Substitutions in a minibinder against a gamma-butyrobetaine hydroxylase-like domain

An isoleucine on a β-strand, flanked by glutamines and acidic residues, marked the binding site on the target, a bacterial gamma-butyrobetaine hydroxylase-like N-terminal domain-containing protein. The 72-residue minibinder faced it mainly with helices 1 and 4. All structures were computed, and every effect came from comparing modelled interfaces rather than from measurement.

Target sequence: MRLEPTNIQQIGDELAIAWNDGTESFFKLEMLRRTCPCAACGGEPDVLGNVSSRQRGITYTDKSFQLVGFDLVGGYALQPRWEDGHSSGIYSFTYLRRLAQAAD

Starting binder: QSALELLRRFARNLRQMGDEKSAREFERILREEGPEAALRWIERVAKNGGEYSKMSPRMAARFAYKVREAMQ

This is the structural model for those sequences.
């Protein structure tokens, strides 16, 4: 069964996702923003799959961690729209699952 | 984030998931009985699940935790 959300909602400073396997994940919005996978934020993974986001020199404001909204992309990913205008991050559902497991 | 903002978000989330009946009842309770009564409504959802609402018990529990934290 392919991993898909059944419900996505914001709960204060977190985004909550219910998955089609009956589990739920909760993501701090700041953590989501700081792990944005777009080229400007995350850079490209090295050959071992590691990403060095800190080398981008990104400046965040309070609005960087607040959502305007989000969109679903092609049945495989989530695209947040941030209050600072950033929206280029495409978070695949498998990437989100990995983030949730790493935060535990 | 204020308790009232969280409670209004809860109602908005109910509407977004198509639970309009629960959203109206929750909004009435918040308006007429106040934020502690609204929090008790959320806590019943967290405890009893779909009996009272389409909101998942775990998501309701998360809301309740944050509202209590904001009320301190």
């Amino acid at each position: 069964m392919r991993l898909e959300p059944t419900n996505i909602q914001q709960i204060g400073d977190e985004l909550a996702i219910a998955w089609n396997d009956g589990t739920e994940s909760f993501f701090k919005l700041e953590m989501l923003r700081r792990t944005c996978p777009c080229a400007a934020c995350g850079g490209e993974p090295d050959v071992l799959g590691n990403v060095s986001s800190r080398q981008r020199g990104i400046t965040y404001t309070d609005k960087s961690f607040q959502l305007v909204g989000f969109d679903l992309v092609g049945g495989y990913a989530l695209q947040p729209r941030w209050e600072d205008g950033h929206s280029s991050g495409i978070y695949s559902f498998t990437y989100l699952r990995r983030l949730a497991q790493a935060a535990d | 984030q204020s308790a009232l903002e969280l409670l209004r978000r809860f109602a908005r989330n109910l509407r977004q998931m198509g639970d309009e009946k629960s959203a109206r009842e929750f909004e009435r309770i918040l308006r007429e009985e106040g934020p502690e009564a609204a929090l008790r409504w959320i806590e019943r959802v967290a405890k009893n699940g779909g009996e009272y609402s389409k909101m998942s018990p775990r998501m309701a529990a998360r809301f309740a935790y944050k509202v209590r934290e904001a009320m301190q």

Each variant was compared with the parent sequence, the best design up to that point. Substitutions always refer to the binder.

The first variant combined Arg9Gln and Asn13Leu in helix 1 with Phe63Met in helix 4. Arg9 had rested against target Gln10, Asn13 had hydrogen-bonded to target Gln9 and the Gln10 backbone, and Phe63 had touched target Ile11. The predicted loss was large, with no reliable placement of the binder. Leucine cannot form side-chain hydrogen bonds, but its share of the loss was not isolated.

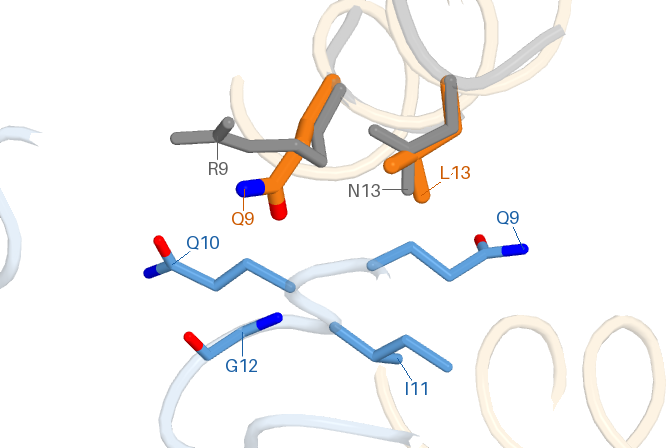
Asn13Leu and Arg9Gln overlaid on the parent pose near target Gln9 to Gly12, with old side chains gray, new ones orange and target residues blue. Dashes in these pictures mark polar contacts in a single prediction; the text goes by what most predictions agree on, which may be fewer bonds.

Arg9Lys and Lys66Arg came next. In helix 4, Lys66 had touched target Ile11 and formed salt bridges with Asp13 and Glu14, close to the like charge of target Lys28. The predicted effect was strongly negative. No dependable pose emerged, although both charges were conserved, and the cause remained unclear.

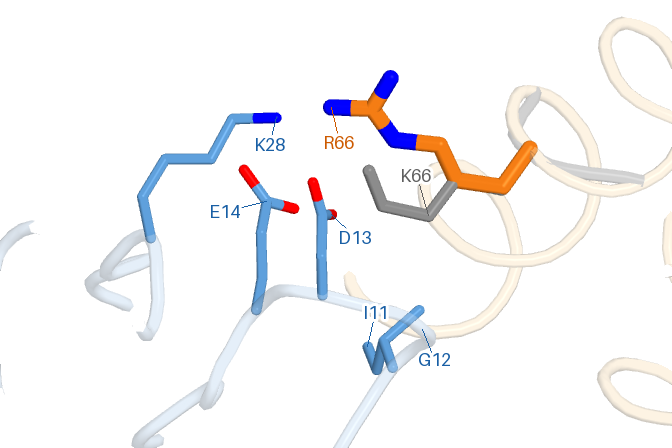
Lys66Arg overlaid on the parent pose near target Asp13, Glu14 and Lys28.

Met59Arg replaced a helix 4 residue that lay across target Gln9, Ile11, Ala16, Ala18, Glu24 and Phe26. It was predicted to be very harmful, leaving the binding mode uncertain. This largely nonpolar patch probably could not compensate for stripping water from a charged group.

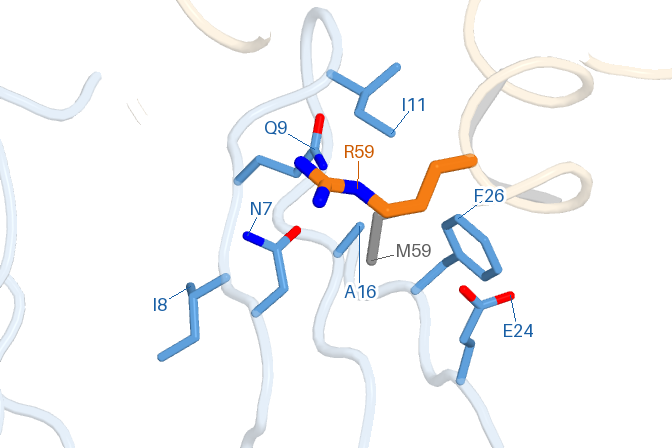
Met59Arg overlaid on the parent pose near target Ile11, Ala16 and Phe26.

Met17Leu, at a helix 1 position that had grazed target Asn7 and Gln9, was paired with Lys66Asn, at the lysine bridging target Asp13 and Glu14. The modelled interface improved, and this variant became the parent sequence. Leu17 settled against Asn7, while Asn66 only brushed target Ile11, Gly12 and Asp13, and binder Asn13 lost its bond to the Gln10 backbone. Closer packing or relief of repulsion from target Lys28 may have outweighed the lost polar contacts.

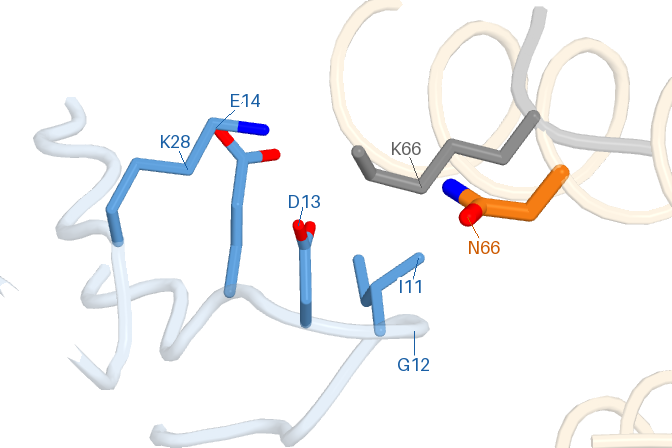
Lys66Asn beside target Ile11 to Glu14 and Lys28.

Leu4Glu, Met59Lys and Phe63Tyr were then combined. Leu4 had no lasting target contact, Met59 covered the nonpolar patch, and Phe63 met target Ile11. A large predicted loss followed. Tyr63 gained a hydrogen bond to target Gln9, but Lys59 reached only Ile11 and Phe26, again suggesting that charge suited the patch poorly.

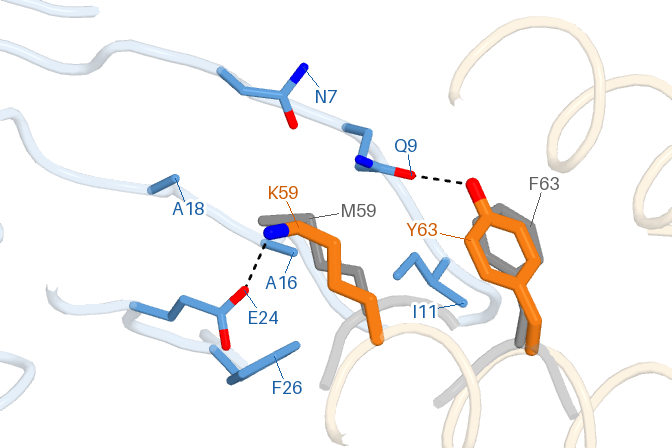
Met59Lys and Phe63Tyr near target Gln9, Ile11, Ala16 and Phe26.

Arg62Lys altered a helix 4 residue that leaned on target Ile11 and Phe26 and paired with Glu14. It was predicted to be harmless, with no clear gain, and was not adopted. Lysine preserved these interactions, presumably because it also offers a long aliphatic stem with a positive tip.

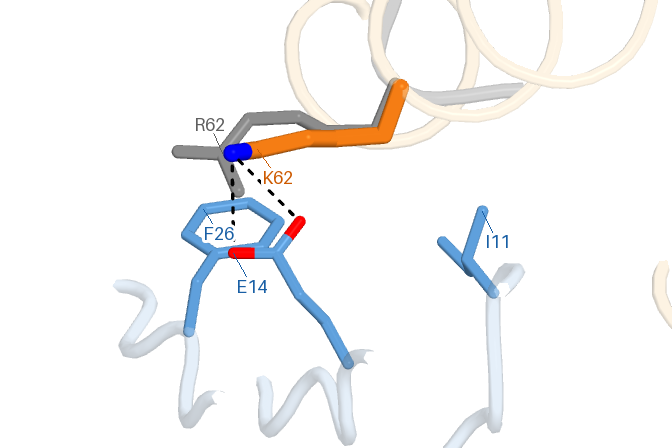
Arg62Lys with target Ile11, Glu14 and Phe26.

Met59Phe placed an aromatic ring where methionine had spanned the patch from target Ile11 to Phe26. The modelled interface deteriorated sharply. Phe59 reached the same target residues, so its own contacts did not explain the result, although binder Leu17 lost touch with target Asn7 and binder Arg58 with target Phe26.

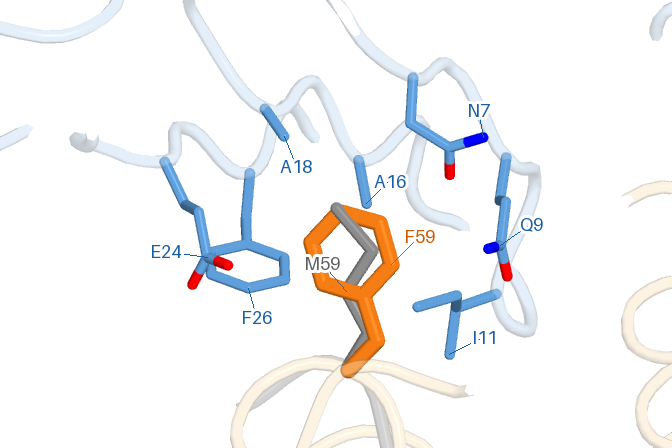
Met59Phe among target Gln9, Ile11, Ala16, Ala18 and Phe26.

Asn66Gly removed a side chain that had lightly touched target Ile11, Gly12 and Asp13. The predicted effect was negative. Gly66 made no steady contact, binder Met59 slipped off Ile11, and hydrogen bonds from helix 1 rearranged. Glycine may have loosened helix 4 as well as giving up a peripheral contact.

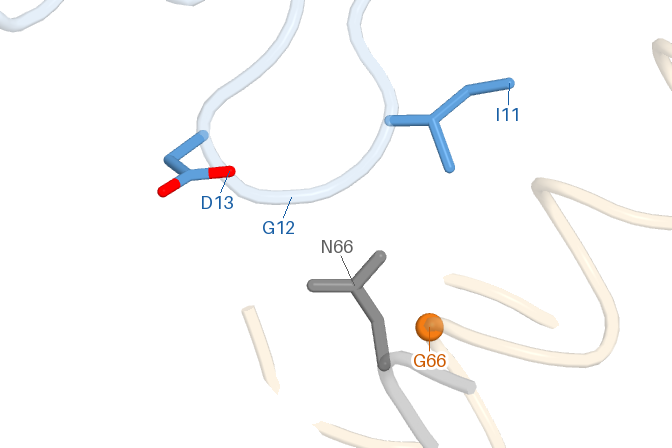
Asn66Gly beside target Ile11, Gly12 and Asp13.

Another variant carried Gln1Asn, Arg58Glu and Arg62His. Gln1 had skimmed target Gly12, while Arg58 and Arg62 of helix 4 had both touched target Phe26 and formed salt bridges with Glu24 and Glu14, respectively. The result was a large predicted loss, without a trustworthy pose. Glu58 would be expected to repel Glu24, and a shorter, mostly neutral histidine would pair poorly with Glu14.

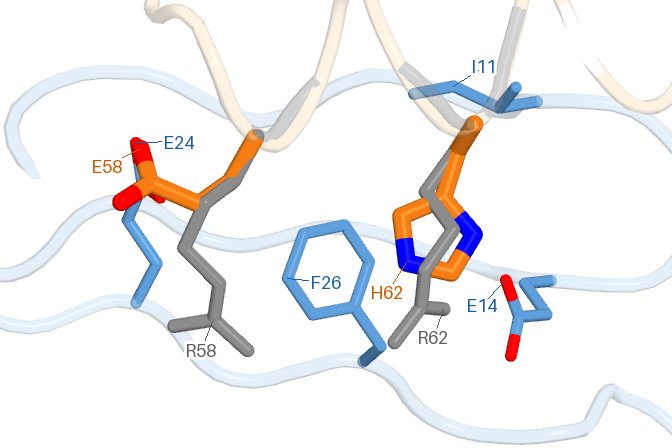
Arg58Glu and Arg62His overlaid on the parent pose near target Glu14, Glu24 and Phe26.

Arg9Tyr, Met59Gln and Asn66Asp changed a faint contact with target Gln10, the main contact with the patch, and a light touch near target Asp13. Together they were predicted to be very harmful, and the binder could not be placed with confidence. A polar amide on the patch and an acid beside Asp13 were both plausible causes.

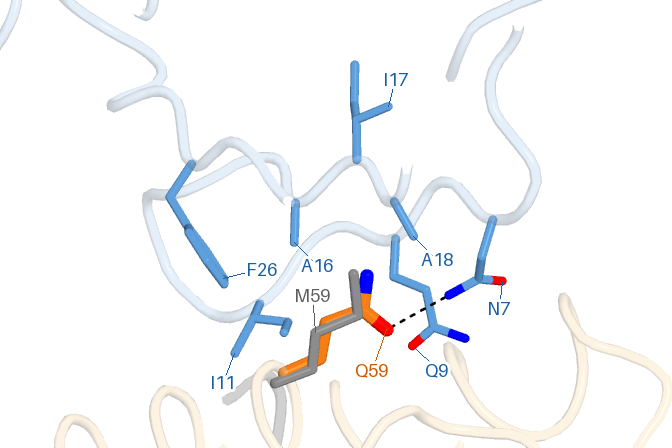
Met59Gln near target Ile11, Ala16, Ala18 and Phe26.

Phe63Tyr was next tested alone, at the ring that rested on target Ile11. It gave a predicted gain and entered the parent sequence. Tyr63 kept the Ile11 contact and hydrogen-bonded to target Gln9, apparently taking over from binder Asn13, while binder Arg9 gained a bond to the target Gln10 backbone. Tyrosine probably suited this boundary between nonpolar and polar surface, which suggested that the earlier loss in its presence came from Lys59 or Glu4.

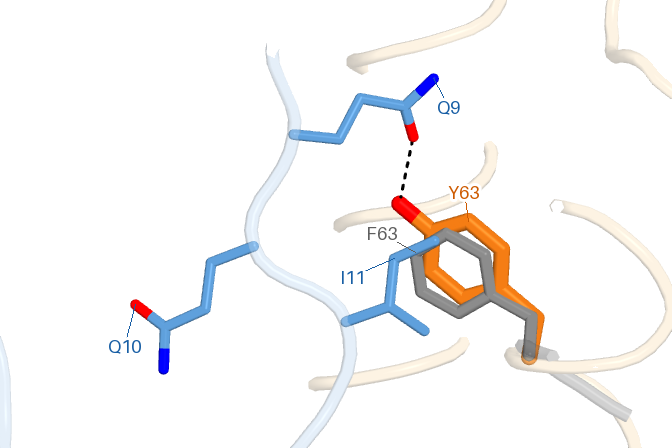
Phe63Tyr with target Gln9, Gln10 and Ile11.

Arg9Leu, Leu17Met and Tyr63Met replaced the residues contacting the target Gln10 backbone, Asn7, and Gln9 and Ile11, respectively. The modelled interface deteriorated markedly. Met63 still met Ile11, but the hydrogen bonds from positions 9 and 63 disappeared and Met17 only grazed Asn7. Several weakened contacts may have added up.

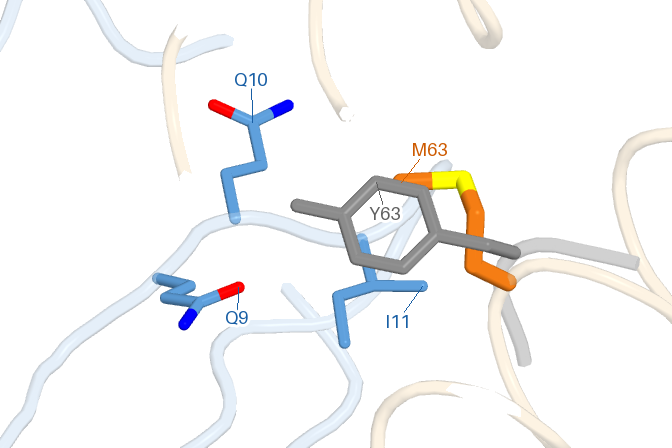
Tyr63Met with target Gln9, Gln10 and Ile11.

Leu6His, Glu51Lys and Met59Phe followed. Leu6 in helix 1 had brushed target Gly12, Glu51 lay in a loop without steady target contact, and Met59 now touched target Ile11, Ala16, Ala18 and Phe26. The predicted effect was positive, and all three substitutions were carried forward. Phe59 extended the contact to target Gln9, Ile17 and Glu24, whereas His6 and Lys51 added no new contacts. Since Met59Phe alone had been unfavorable, its effect seemed to depend on context, perhaps on Tyr63 one helical turn away or on the accompanying substitutions.

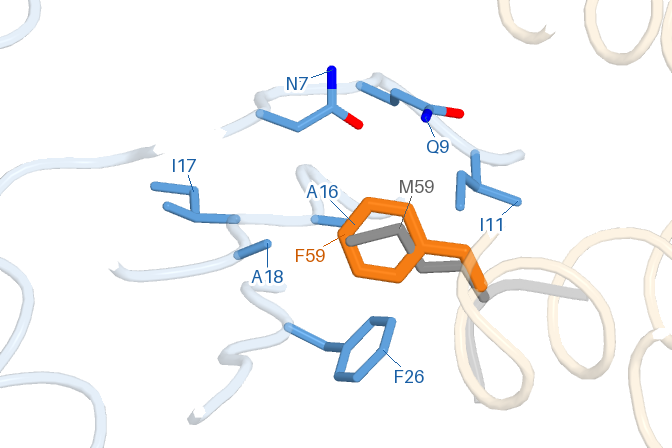
Met59Phe with target Gln9, Ile11, Ala16 to Ala18 and Phe26.

Arg58Lys, Arg62Tyr and Asn66Ser altered the arginines paired with target Glu24 and Glu14 and the asparagine near target Asp13. The predicted loss was severe, and no credible pose was found. Tyrosine could not supply the charge that arginine and lysine had both offered Glu14, though the other substitutions may have contributed.

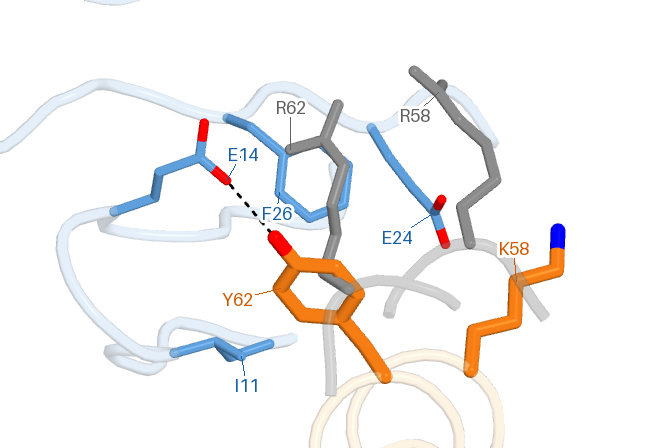
Arg58Lys and Arg62Tyr overlaid on the parent pose near target Glu14, Glu24 and Phe26.

Phe59Leu exchanged the ring covering the patch for a branched aliphatic side chain. It was predicted to be very harmful. Leu59 touched only target Ile11 and Phe26, and binder Met55 lost its contact with target Gln9. Hydrophobicity alone was apparently insufficient without the reach to cover target Ala16 and Ala18.

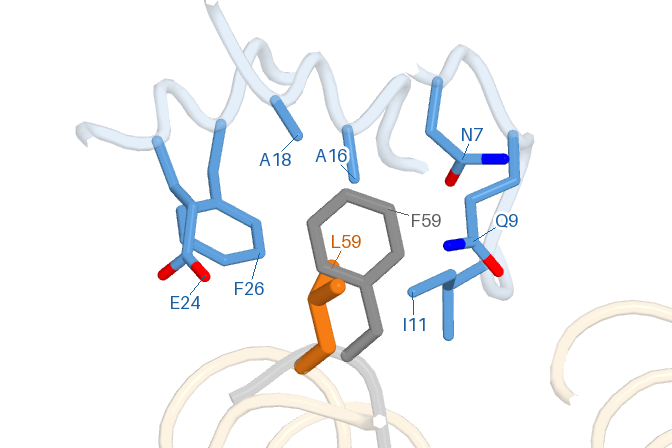
Phe59Leu near target Ile11, Ala16, Ala18 and Phe26.

Leu17Phe and Phe59Gln changed the residues lying against target Asn7 and the patch. The modelled interface deteriorated greatly. Phe17 still met Asn7, and Gln59 hydrogen-bonded to it, but coverage of the patch shrank to Ile11, Ala16 and Phe26, and binder Arg58 lost its salt bridge to target Glu24. The new bond probably could not offset these losses.

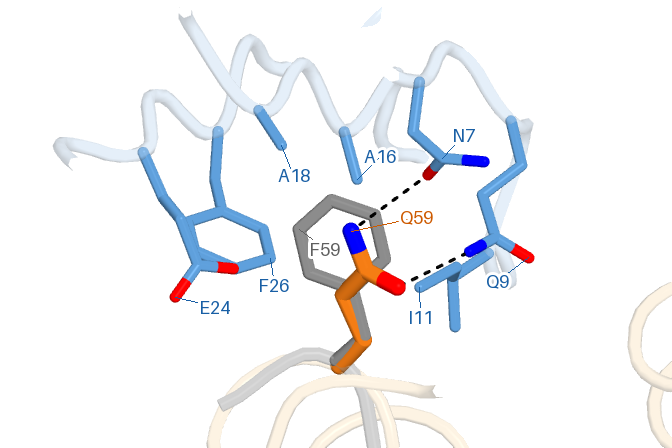
Phe59Gln with target Asn7, Ile11, Ala16 and Phe26.

Asn66Ser, on its own, shortened the side chain that skimmed target Ile11, Gly12 and Asp13. A predicted loss resulted. Ser66 no longer reached Asp13, which suggested, as glycine had, that this light contact was useful.

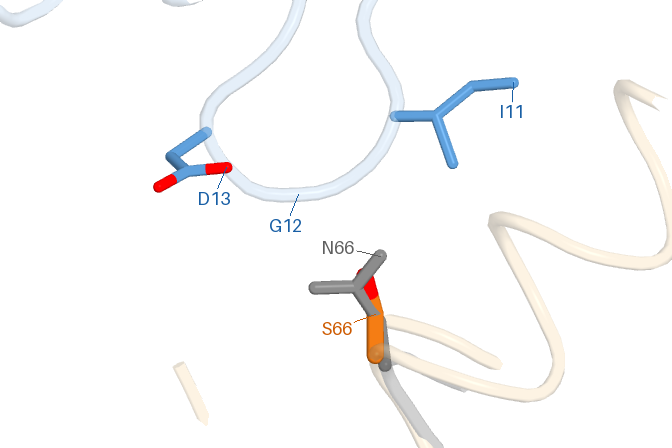
Asn66Ser beside target Ile11, Gly12 and Asp13.

The best design overall carried Leu6His, Met17Leu, Glu51Lys, Met59Phe, Phe63Tyr and Lys66Asn. Its interface was modelled with confidence and was predicted to be far better than that of the starting binder.

Final binder: QSALEHLRRFARNLRQLGDEKSAREFERILREEGPEAALRWIERVAKNGGKYSKMSPRFAARYAYNVREAMQ

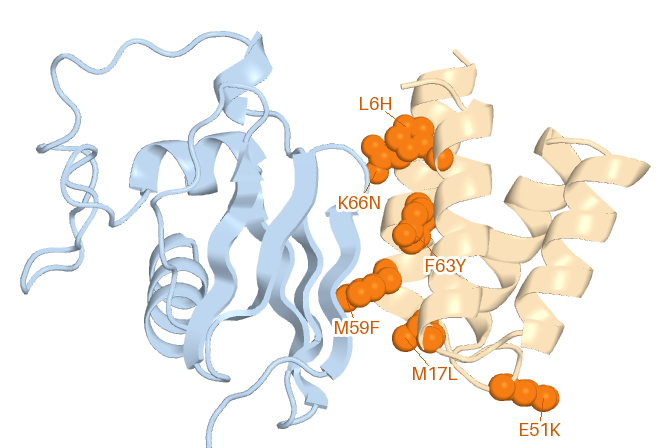
The final complex, with the target pale blue, the binder pale orange and side chains that differ from the start as orange spheres.

The predictions favored a long or broad nonpolar side chain at binder position 59, covering target Ile11, Ala16, Ala18 and Phe26. Methionine served, and phenylalanine was favorable only alongside Tyr63, His6 and Lys51. Tyrosine was preferred at 63, where it met Ile11 and hydrogen-bonded to target Gln9. Long positive side chains suited the acidic rim, with arginine at 58 facing target Glu24 and arginine or lysine at 62 facing Glu14. At the edges, the best design had Leu17 against target Asn7, Asn13 and Met55 against Gln9, Ser56 hydrogen-bonded to Glu24, and asparagine at 66. The predictions argued against leucine, polar or charged residues at 59, against glycine or serine at 66 and, on evidence from combined substitutions only, against removing the positive charges at 58 and 62.